Client: How does a small protein grip a helical surface where greasy phenylalanines and leucines lie among charged side chains? The target is a HEAT repeat domain-containing protein from Halobacteria.

Target sequence: MEQRWDGFAADIRSGDSEQVTETIDEIEELDLEERVRLFETCFDELSSIYAQSDDGYVRQSTVRVAERLTPGIALVFAVAESDRSIEADVDTVRQQTDEIGGFLLEALTDEDGRVRQSAKRGLKDVFRTYDSLEDEETIEAFAVELDEMATEYSDKRRKHLLEAKEDAEFFLQSGFGRLLEGFQKEFGDSLEK

Starting minibinder, 63 residues: MADELSPEERRILRDVLRALQSGDPRRVSEIIRRLRRLLASDGSGISPRVRDFLRKLVRYFPR

Here is the predicted structure of the unmutated complex.
């Protein structure tokens, strides 16, 4: 894992779109346990690359990696299958998601619109992860924070922050369990079992 | 309103329900791709109420 990360970090710092895309694709193929271990190796350096880079594409690339480290929909399915164990420790996944969420909140205020759009996408995976953990309080806290952050801006950063708030509100109102309940309530009687 | 579902709407909703109940990520991904294609077309034969619900499902799932 550490040798793989050294190569990925070099690709990210290079700002070369082909190398970055190859790196993202390799991370996409990792299973949940491998992503948890990659986070442990990489997240401090990933945050450092973001903080030190003057190149918006390089900063965006760190945000795209952070999104791929987030369990997202894979955790929703793993938890929904009550008899199947998750290889990764749920408490570890929650802690890592907390750290990724904080990083993405900062990136939503970035001067570069590409960074902000990638951060908004990544936050949806953060919200899916919290939804699978039945942690609506944390999603609501993100919505409040995003609303407060938006008051500090009058430009496109405000727009992206408010769009991310709308995403949080969507997951609060339309979490997976609520979607299934709503489906059954709305259409269940009309469908043959 | 449930009594007003067309045969096509019933088939789509039944397929969605089966996929979601399966707990199988591949079956869910396949149905979501079908729904994206359906929602991108004219959507003839799908009522606004059913269409709005399918949009929520597609929004929840990333792919």
């Amino acid at each position: 894992m550490e040798q793989r990360w050294d190569g990925f970090a070099a690709d990210i710092r290079s700002g070369d779109s082909e190398q970055v895309t190859e790196t993202i694709d390799e991370i996409e193929e990792l299973d949940l346990e491998e992503r948890v271990r990659l986070f442990e190796t990489c997240f401090d350096e990933l945050s450092s690359i973001y903080a030190q880079s003057d190149d918006g594409y390089v900063r965006q690339s760190t945000v795209r990696v952070a999104e791929r480290l987030t369990p997202g929909i894979a955790l929703v399915f793993a938890v929904a299958e009550s008899d199947r164990s998750i290889e990764a420790d749920v408490d570890t996944v929650r802690q890592q998601t907390d750290e990724i969420g904080g990083f993405l909140l900062e990136a939503l205020t970035d001067e570069d619109g590409r960074v902000r759009q990638s951060a908004k996408r990544g936050l949806k995976d953060v919200f899916r992860t919290y939804d699978s953990l039945e942690d609506e309080e944390t999603i609501e806290a993100f919505a409040v924070e995003l609303d407060e952050m938006a008051t500090e801006y009058s430009d496109k950063r405000r727009k992206h922050l408010l769009e991310a708030k709308e995403d949080a509100e969507f997951f609060l109102q339309s979490g997976f369990g609520r979607l299934l309940e709503g489906f059954q309530k709305e259409f269940g009687d009309s469908l043959e079992k | 309103m449930a009594d007003e579902l067309s045969p096509e709407e019933r088939r789509i909703l039944r397929d969605v329900l089966r996929a979601l109940q399966s707990g199988d990520p591949r079956r869910v991904s396949e149905i979501i791709r079908r729904l994206r294609r359906l929602l991108a077309s004219d959507g003839s034969g799908i009522s606004p109420r059913v269409r709005d619900f399918l949009r929520k499902l597609v929004r929840y799932f990333p792919r």

Consultant: It has to cover nonpolar surface without leaving buried polar groups unpartnered. All structures and outcomes here are computed predictions about the interface, not measurements. Swaps are in the binder, and the residues they touch are the target's. Each round is compared with the parent sequence, the best design so far.

Client: What does Arg10→Glu/Tyr60→Asp do? Arg10, in helix 1, touches Ser190 and Leu191. Tyr60, in helix 3, nestles among residues including Phe170, Phe171 and Phe176, hydrogen-bonding to Asp131.

Consultant: It ranks far lower, and the binder cannot be placed reliably. Putting a carboxylate in that aromatic pocket is probably costly, though Glu10 may contribute.

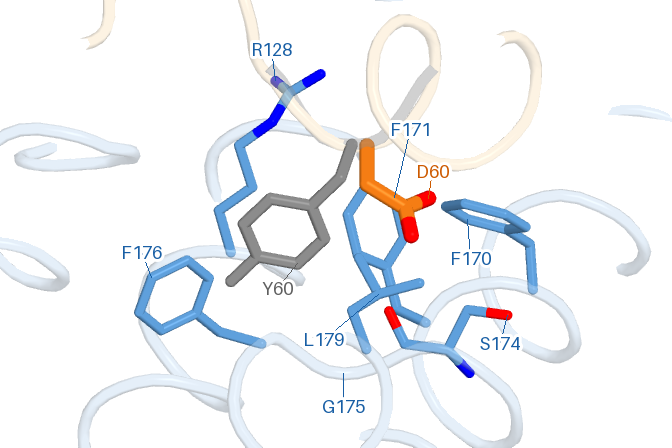
Tyr60→Asp overlaid on the earlier pose near Phe170, Phe171 and Phe176, with the old side chain gray, the new orange and target residues blue. The close-ups each come from a single predicted structure, whose polar contacts are dashed; the text follows the consensus of the predictions, so the two can differ.

Client: And Arg10→Lys/Leu17→Pro/Pro62→Val? Arg10 meets Ser190 and Leu191, Leu17 in helix 1 meets Phe183, and Pro62 in the tail meets Ile73 and Arg128.

Consultant: This is predicted to be neutral, so the parent stays. Lys10 keeps only Leu191, Pro17 keeps Phe183, and Val62 makes backbone hydrogen bonds with Lys124 and Arg128. Gains in the tail may offset a helix-straining proline.

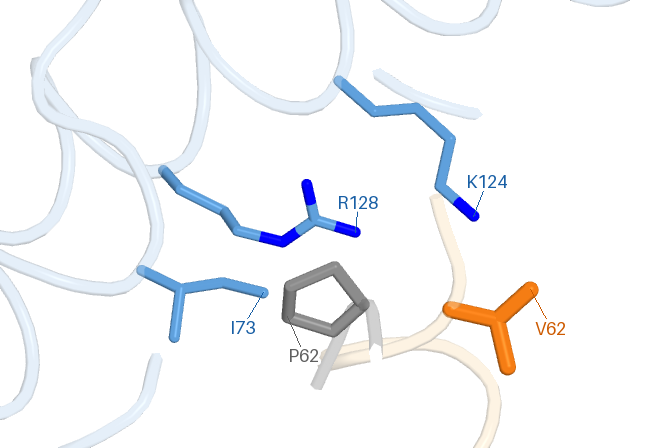
Pro62→Val beside target Ile73, Lys124 and Arg128.

Client: What about Phe53→Trp/Pro62→Thr? Phe53, in helix 3, rests against Phe183 and Phe187, and Pro62 against Ile73 and Arg128.

Consultant: The pair is predicted to be advantageous and gives the new parent sequence. Trp53 keeps both phenylalanines, reaches Leu179 and hydrogen-bonds to its backbone, which a phenylalanine ring cannot do. Thr62 makes backbone bonds with Lys124 and Arg128, and binder Arg63 gains a salt bridge to Glu67. Either swap could be responsible.

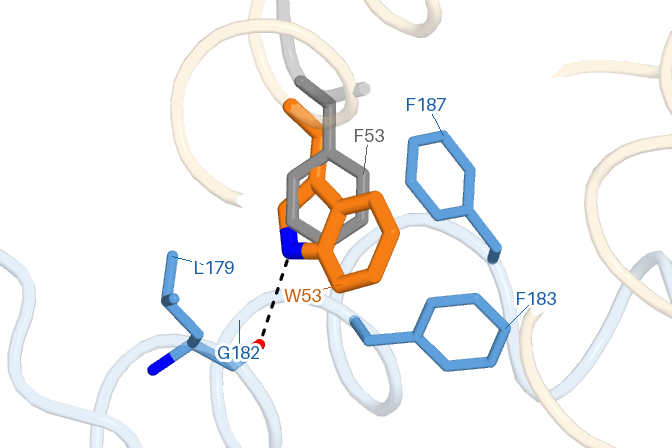
Phe53→Trp among target Leu179, Gly182, Phe183 and Phe187.

Client: How does Leu13→Phe/Val28→Ile/Arg63→Gln fare? Leu13, in helix 1, spans Phe183, Phe187 and Leu191; Val28, in helix 2, touches Phe77; Arg63 pairs with Glu67.

Consultant: It is a much poorer predicted binder. Phe13 retains only Phe183, Ile28 has no stable contact, and Gln63 merely grazes the target. The larger side chains may fit badly, compounding the lost salt bridge.

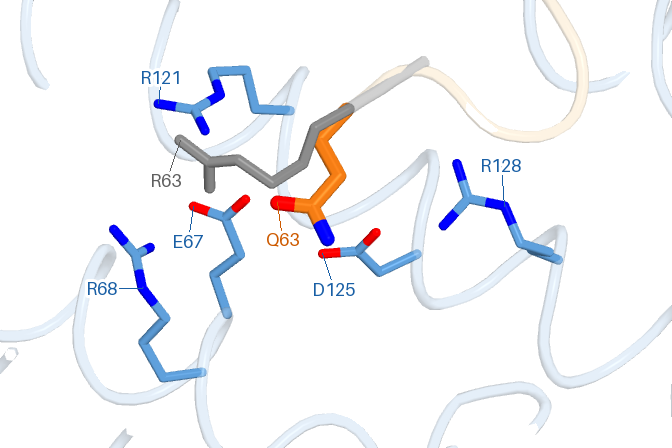
Arg63→Gln near target Glu67, Arg68 and Arg121.

Client: And Arg49→Tyr/Arg59→Tyr/Phe61→Trp, all in helix 3? The arginines form salt bridges with Glu186 and Asp167 respectively, while Phe61 lies against Ile73, Phe77 and Phe176.

Consultant: These are predicted to be strongly damaging. Trp61 keeps the same partners, but both salt bridges become hydrogen bonds, and binder Trp53 loses its bond to Leu179. Those polar losses may outweigh the extra packing.

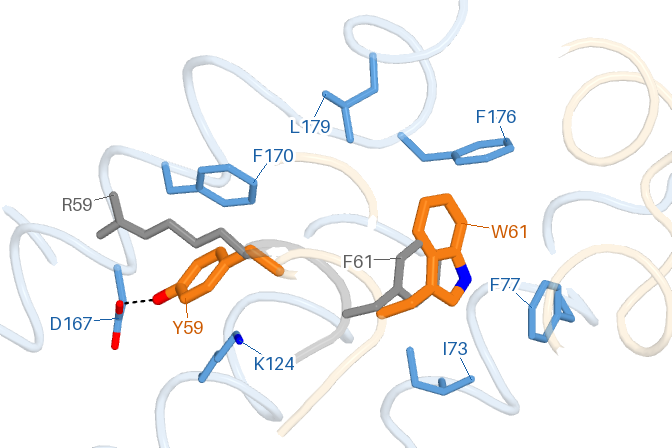
Phe61→Trp and Arg59→Tyr with target Ile73, Phe77, Asp167 and Phe170.

Client: What of Arg14→Val/Arg59→Tyr/Thr62→Ile? Arg14, in helix 1, bonds to Leu191's backbone, Arg59 pairs with Asp167, and Thr62 bonds with Lys124 and Arg128.

Consultant: They are predicted to be tolerated, leaving the parent unchanged. Val14 hardly reaches Leu191 and Ile62 keeps only Lys124. Tyr59 hydrogen-bonds with Asp167 and Lys124, perhaps compensating. Tyr59 alone therefore seems unlikely to explain the previous round.

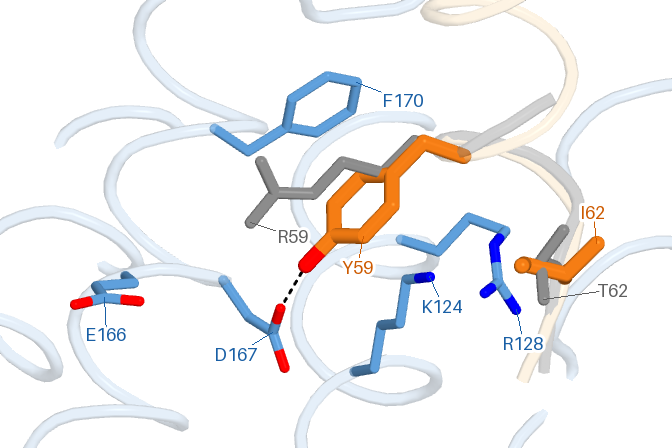
Arg59→Tyr and Thr62→Ile near target Lys124, Arg128 and Asp167.

Client: And Phe61→Val/Arg63→Glu, where Phe61 covers Ile73, Phe77 and Phe176 and Arg63 pairs with Glu67?

Consultant: That ranks lower. Val61 reaches only Ile73, Glu63 trades the salt bridge for a backbone bond with Lys124, and binder Thr62 loses its bonds. Valine is probably too short to span this patch.

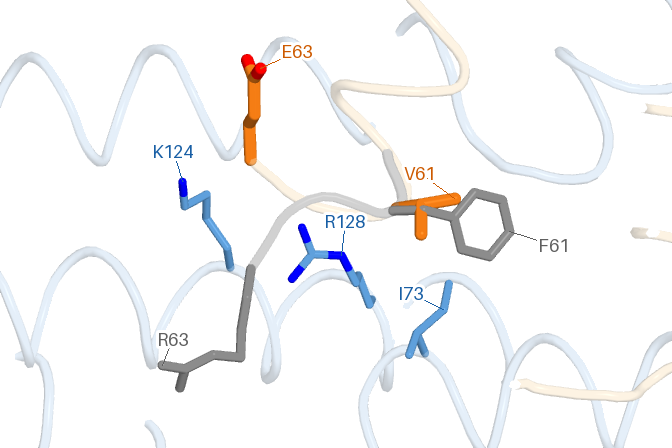
Arg63→Glu and Phe61→Val near target Ile73, Lys124 and Arg128, with the old binder overlaid on the new pose.

Client: What happens with Arg49→Asn/Tyr60→His? Arg49 pairs with Glu186 and leans on Phe187, while Tyr60 fills the aromatic pocket.

Consultant: The result is a far poorer predicted binder. Asn49 keeps just a hydrogen bond to Glu186. His60 stays among the phenylalanines and bonds to Ser174's backbone, but loses Val76, Asp131 and Leu179. Both replacements may lack the necessary reach.

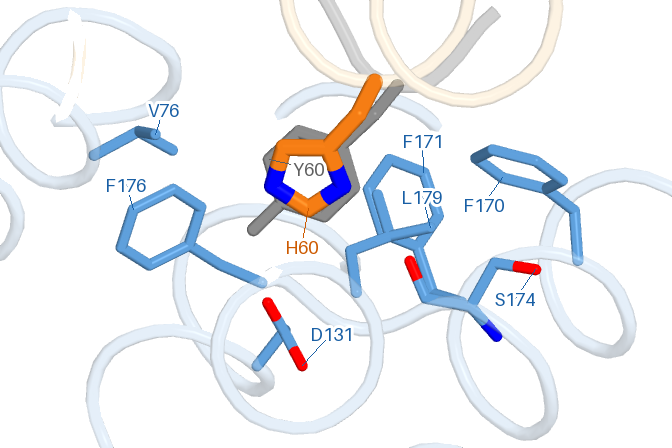
Tyr60→His near target Asp131, Phe170, Phe171 and Ser174.

Client: How about Gly23→Phe/Arg59→Leu/Arg63→Asp? Gly23, in a loop, skims Phe77, and the arginines pair with Asp167 and Glu67.

Consultant: The combination is predicted to be deleterious. Phe23 gains Ala80 and Glu81, while Leu59 holds only Phe170. Asp63 pairs with Arg128 but sits near Glu67 and Asp125, so repulsion may add to the loss of the original bridges.

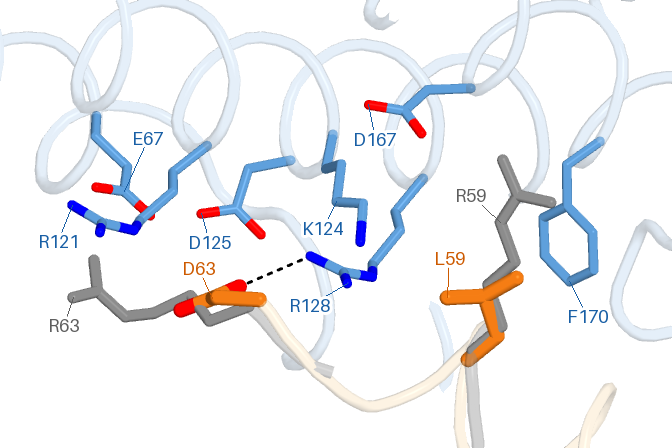
Arg63→Asp and Arg59→Leu near target Glu67, Asp125, Arg128 and Phe170.

Client: And Met1→Val/Arg59→Glu/Phe61→His? Terminal Met1 has no lasting partner, Arg59 meets Asp167 and Phe170, and Phe61 covers Ile73, Phe77 and Phe176.

Consultant: This ranks far lower, and the binder shifts position. Neither Val1 nor Glu59 holds the target, and His61 loses both phenylalanines. Asp167 probably repels Glu59, and histidine may be too polar for this patch.

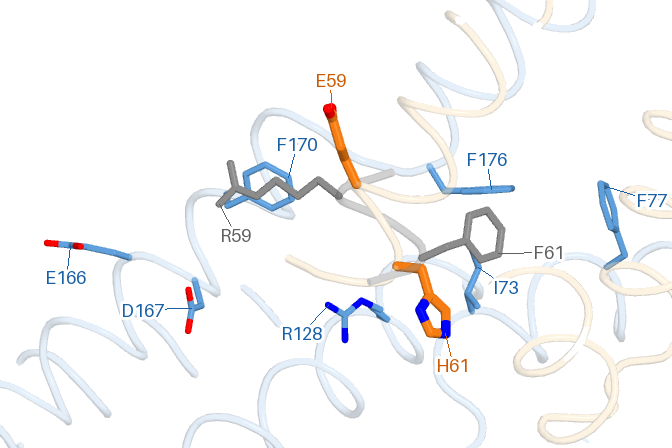
Phe61→His and Arg59→Glu near target Ile73, Phe77, Asp167 and Phe176.

Client: What about Leu17→Val/Lys56→Glu/Phe61→Tyr? Leu17 touches Phe183, Lys56 in helix 3 lies along Phe170 and Leu179, and Phe61 covers that same patch.

Consultant: Together they are predicted to be highly damaging. Val17 keeps Phe183 and Tyr61 adds Val76, but Glu56 loses Phe170 and binder Leu20 loses Phe176. The lost packing, or a hydroxyl in greasy surroundings, could be responsible.

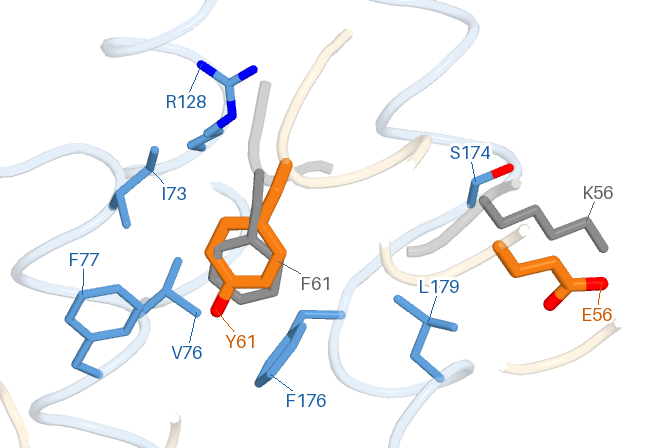
Phe61→Tyr and Lys56→Glu near target Val76, Phe77, Phe176 and Leu179.

Client: And Ser6→Thr/Leu17→Pro? Ser6, in a loop, has no regular partner, while Leu17 touches Phe183.

Consultant: That is a poorer predicted binder. Thr6 stays free and Pro17 keeps Phe183, though binder Leu5 loses Phe187. Proline may strain helix 1, this time without any compensating change in the tail.

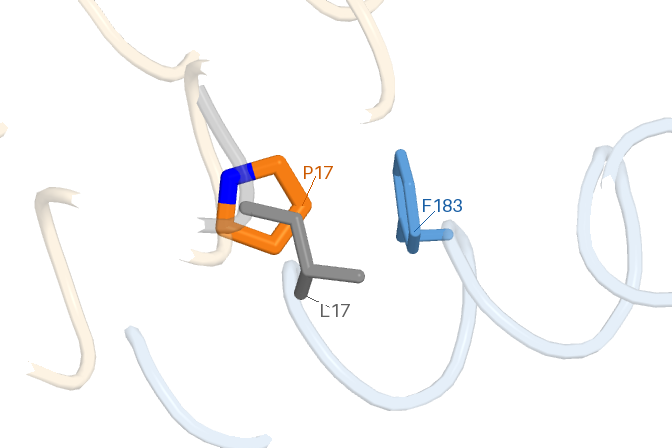
Leu17→Pro beside target Phe183.

Client: How does Leu5→Phe/Val28→Pro/Trp53→Phe fare? Leu5, in the opening loop, touches Phe187, Ser190 and Leu191; Val28 meets Phe77; Trp53 holds Leu179, Phe183 and Phe187.

Consultant: It ranks much lower. Phe5 loses Leu191, Pro28 keeps Phe77, and Phe53 loses Leu179 entirely. That fits a useful role for tryptophan, although proline might also disturb helix 2.

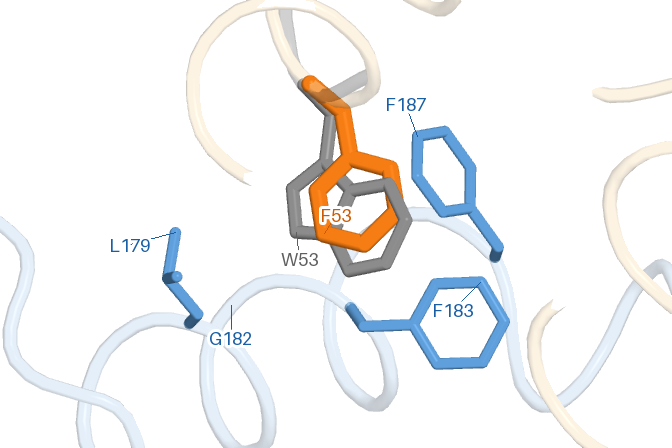
Trp53→Phe among target Leu179, Phe183 and Phe187.

Client: What of Arg10→Lys/Arg18→Ala/Leu35→Ala? Arg10 meets Ser190 and Leu191, while Arg18 in helix 1 and Leu35 in helix 2 have no persistent target contacts.

Consultant: These are predicted to be beneficial, and all enter the parent sequence. Lys10 keeps Leu191 and bonds to the backbone of Lys193 instead of Ser190. Neither alanine engages the target, so contacts do not clearly explain the gain.

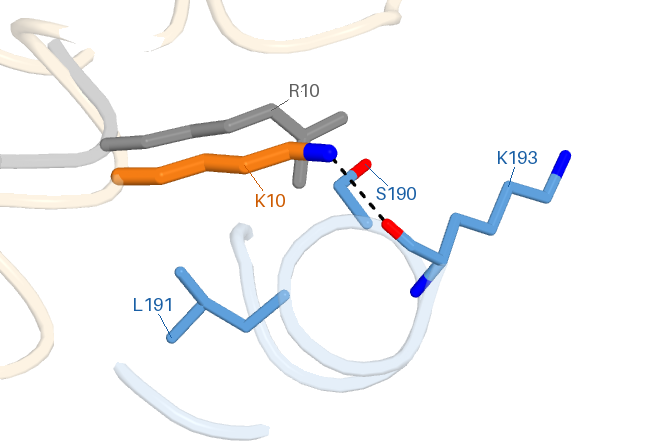
Arg10→Lys near target Ser190, Leu191 and Lys193.

Client: And Leu20→Ala/Pro25→Glu? Leu20, in helix 1, rests on Phe176, and Pro25, in helix 2, on Phe77.

Consultant: The pair is predicted to be strongly deleterious. Ala20 still touches Phe176, while Glu25 leaves Phe77 for Ala74 and a salt bridge with target Arg35. Binder Val28 also loses Phe77. The new bridge probably cannot repay the lost nonpolar cover.

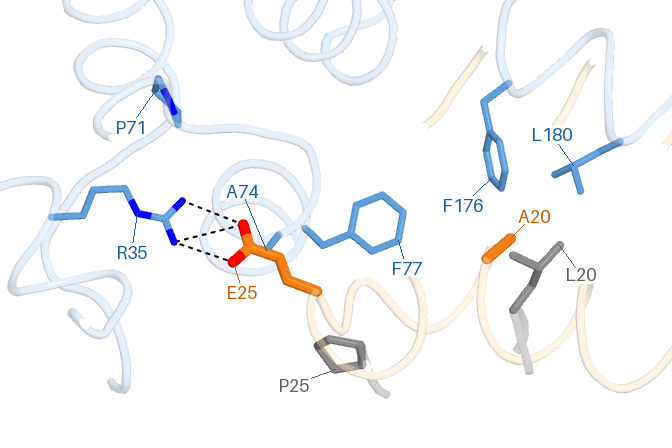
Pro25→Glu and Leu20→Ala near target Arg35, Ala74, Phe77 and Phe176.

Client: What about Pro25→Glu/Ile46→Phe/Arg59→Phe? Pro25 touches Phe77, Ile46 in a loop has no stable partner, and Arg59 meets Asp167 and Phe170.

Consultant: It ranks lower. Glu25 stays on Phe77 here, and Phe46 remains unengaged. Phe59 lies against Lys124, Asp167 and Phe170 without the salt bridge, and binder Trp53 loses its bond to Leu179. Those polar losses may explain the drop.

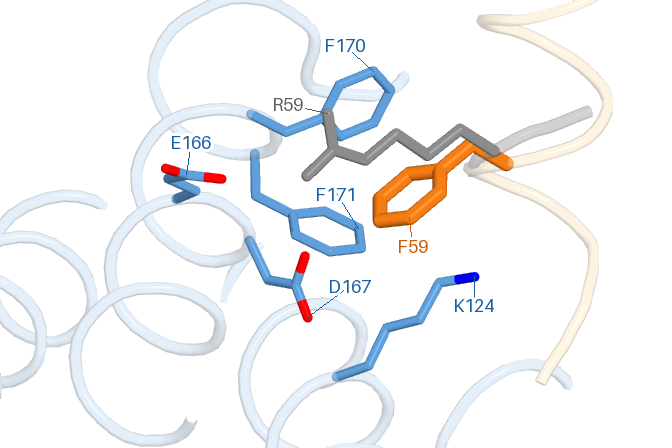
Arg59→Phe near target Lys124, Asp167 and Phe170.

Client: Which design ranks highest overall?

Consultant: The one carrying Arg10→Lys/Arg18→Ala/Leu35→Ala/Phe53→Trp/Pro62→Thr. It is a far better predicted binder than the start, with a confidently modelled interface.

Final sequence: MADELSPEEKRILRDVLAALQSGDPRRVSEIIRRARRLLASDGSGISPRVRDWLRKLVRYFTR

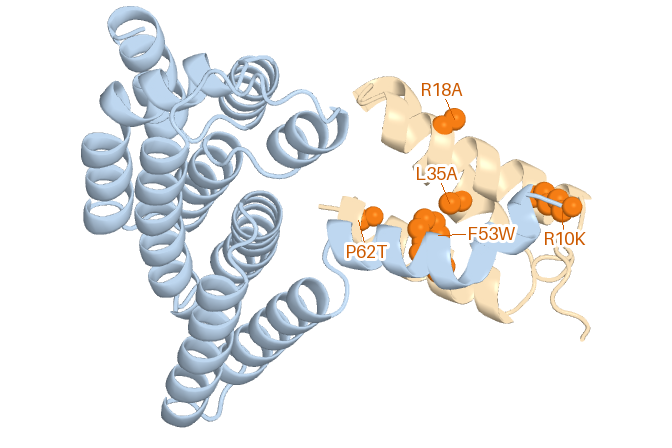
The final complex, with the target pale blue, the binder pale orange and side chains changed from the start as orange spheres.

Client: So what does this target want from a binder?

Consultant: The predictions favor an aromatic core on helix 3: Tyr60 filling the phenylalanine pocket and bonding to Asp131, Phe61 covering Ile73, Phe77 and Phe176, and Trp53 reaching Leu179's backbone. Around it they favor the binder's nonpolar Leu5, Leu13, Leu17, Leu20, Pro25 and Val28. Long basic side chains suit the rim, with Lys10 on Leu191, Lys56 on Phe170, and Arg49, Arg59 and Arg63 facing Glu186, Asp167 and Glu67. Position 62 contributes through its backbone.

They disfavor acids at 56, 59, 60 and 63, smaller side chains at 60 and 61, and new prolines within helices, and extra bulk is no reliable gain. Because the swaps always come in groups, each single-position preference remains an inference.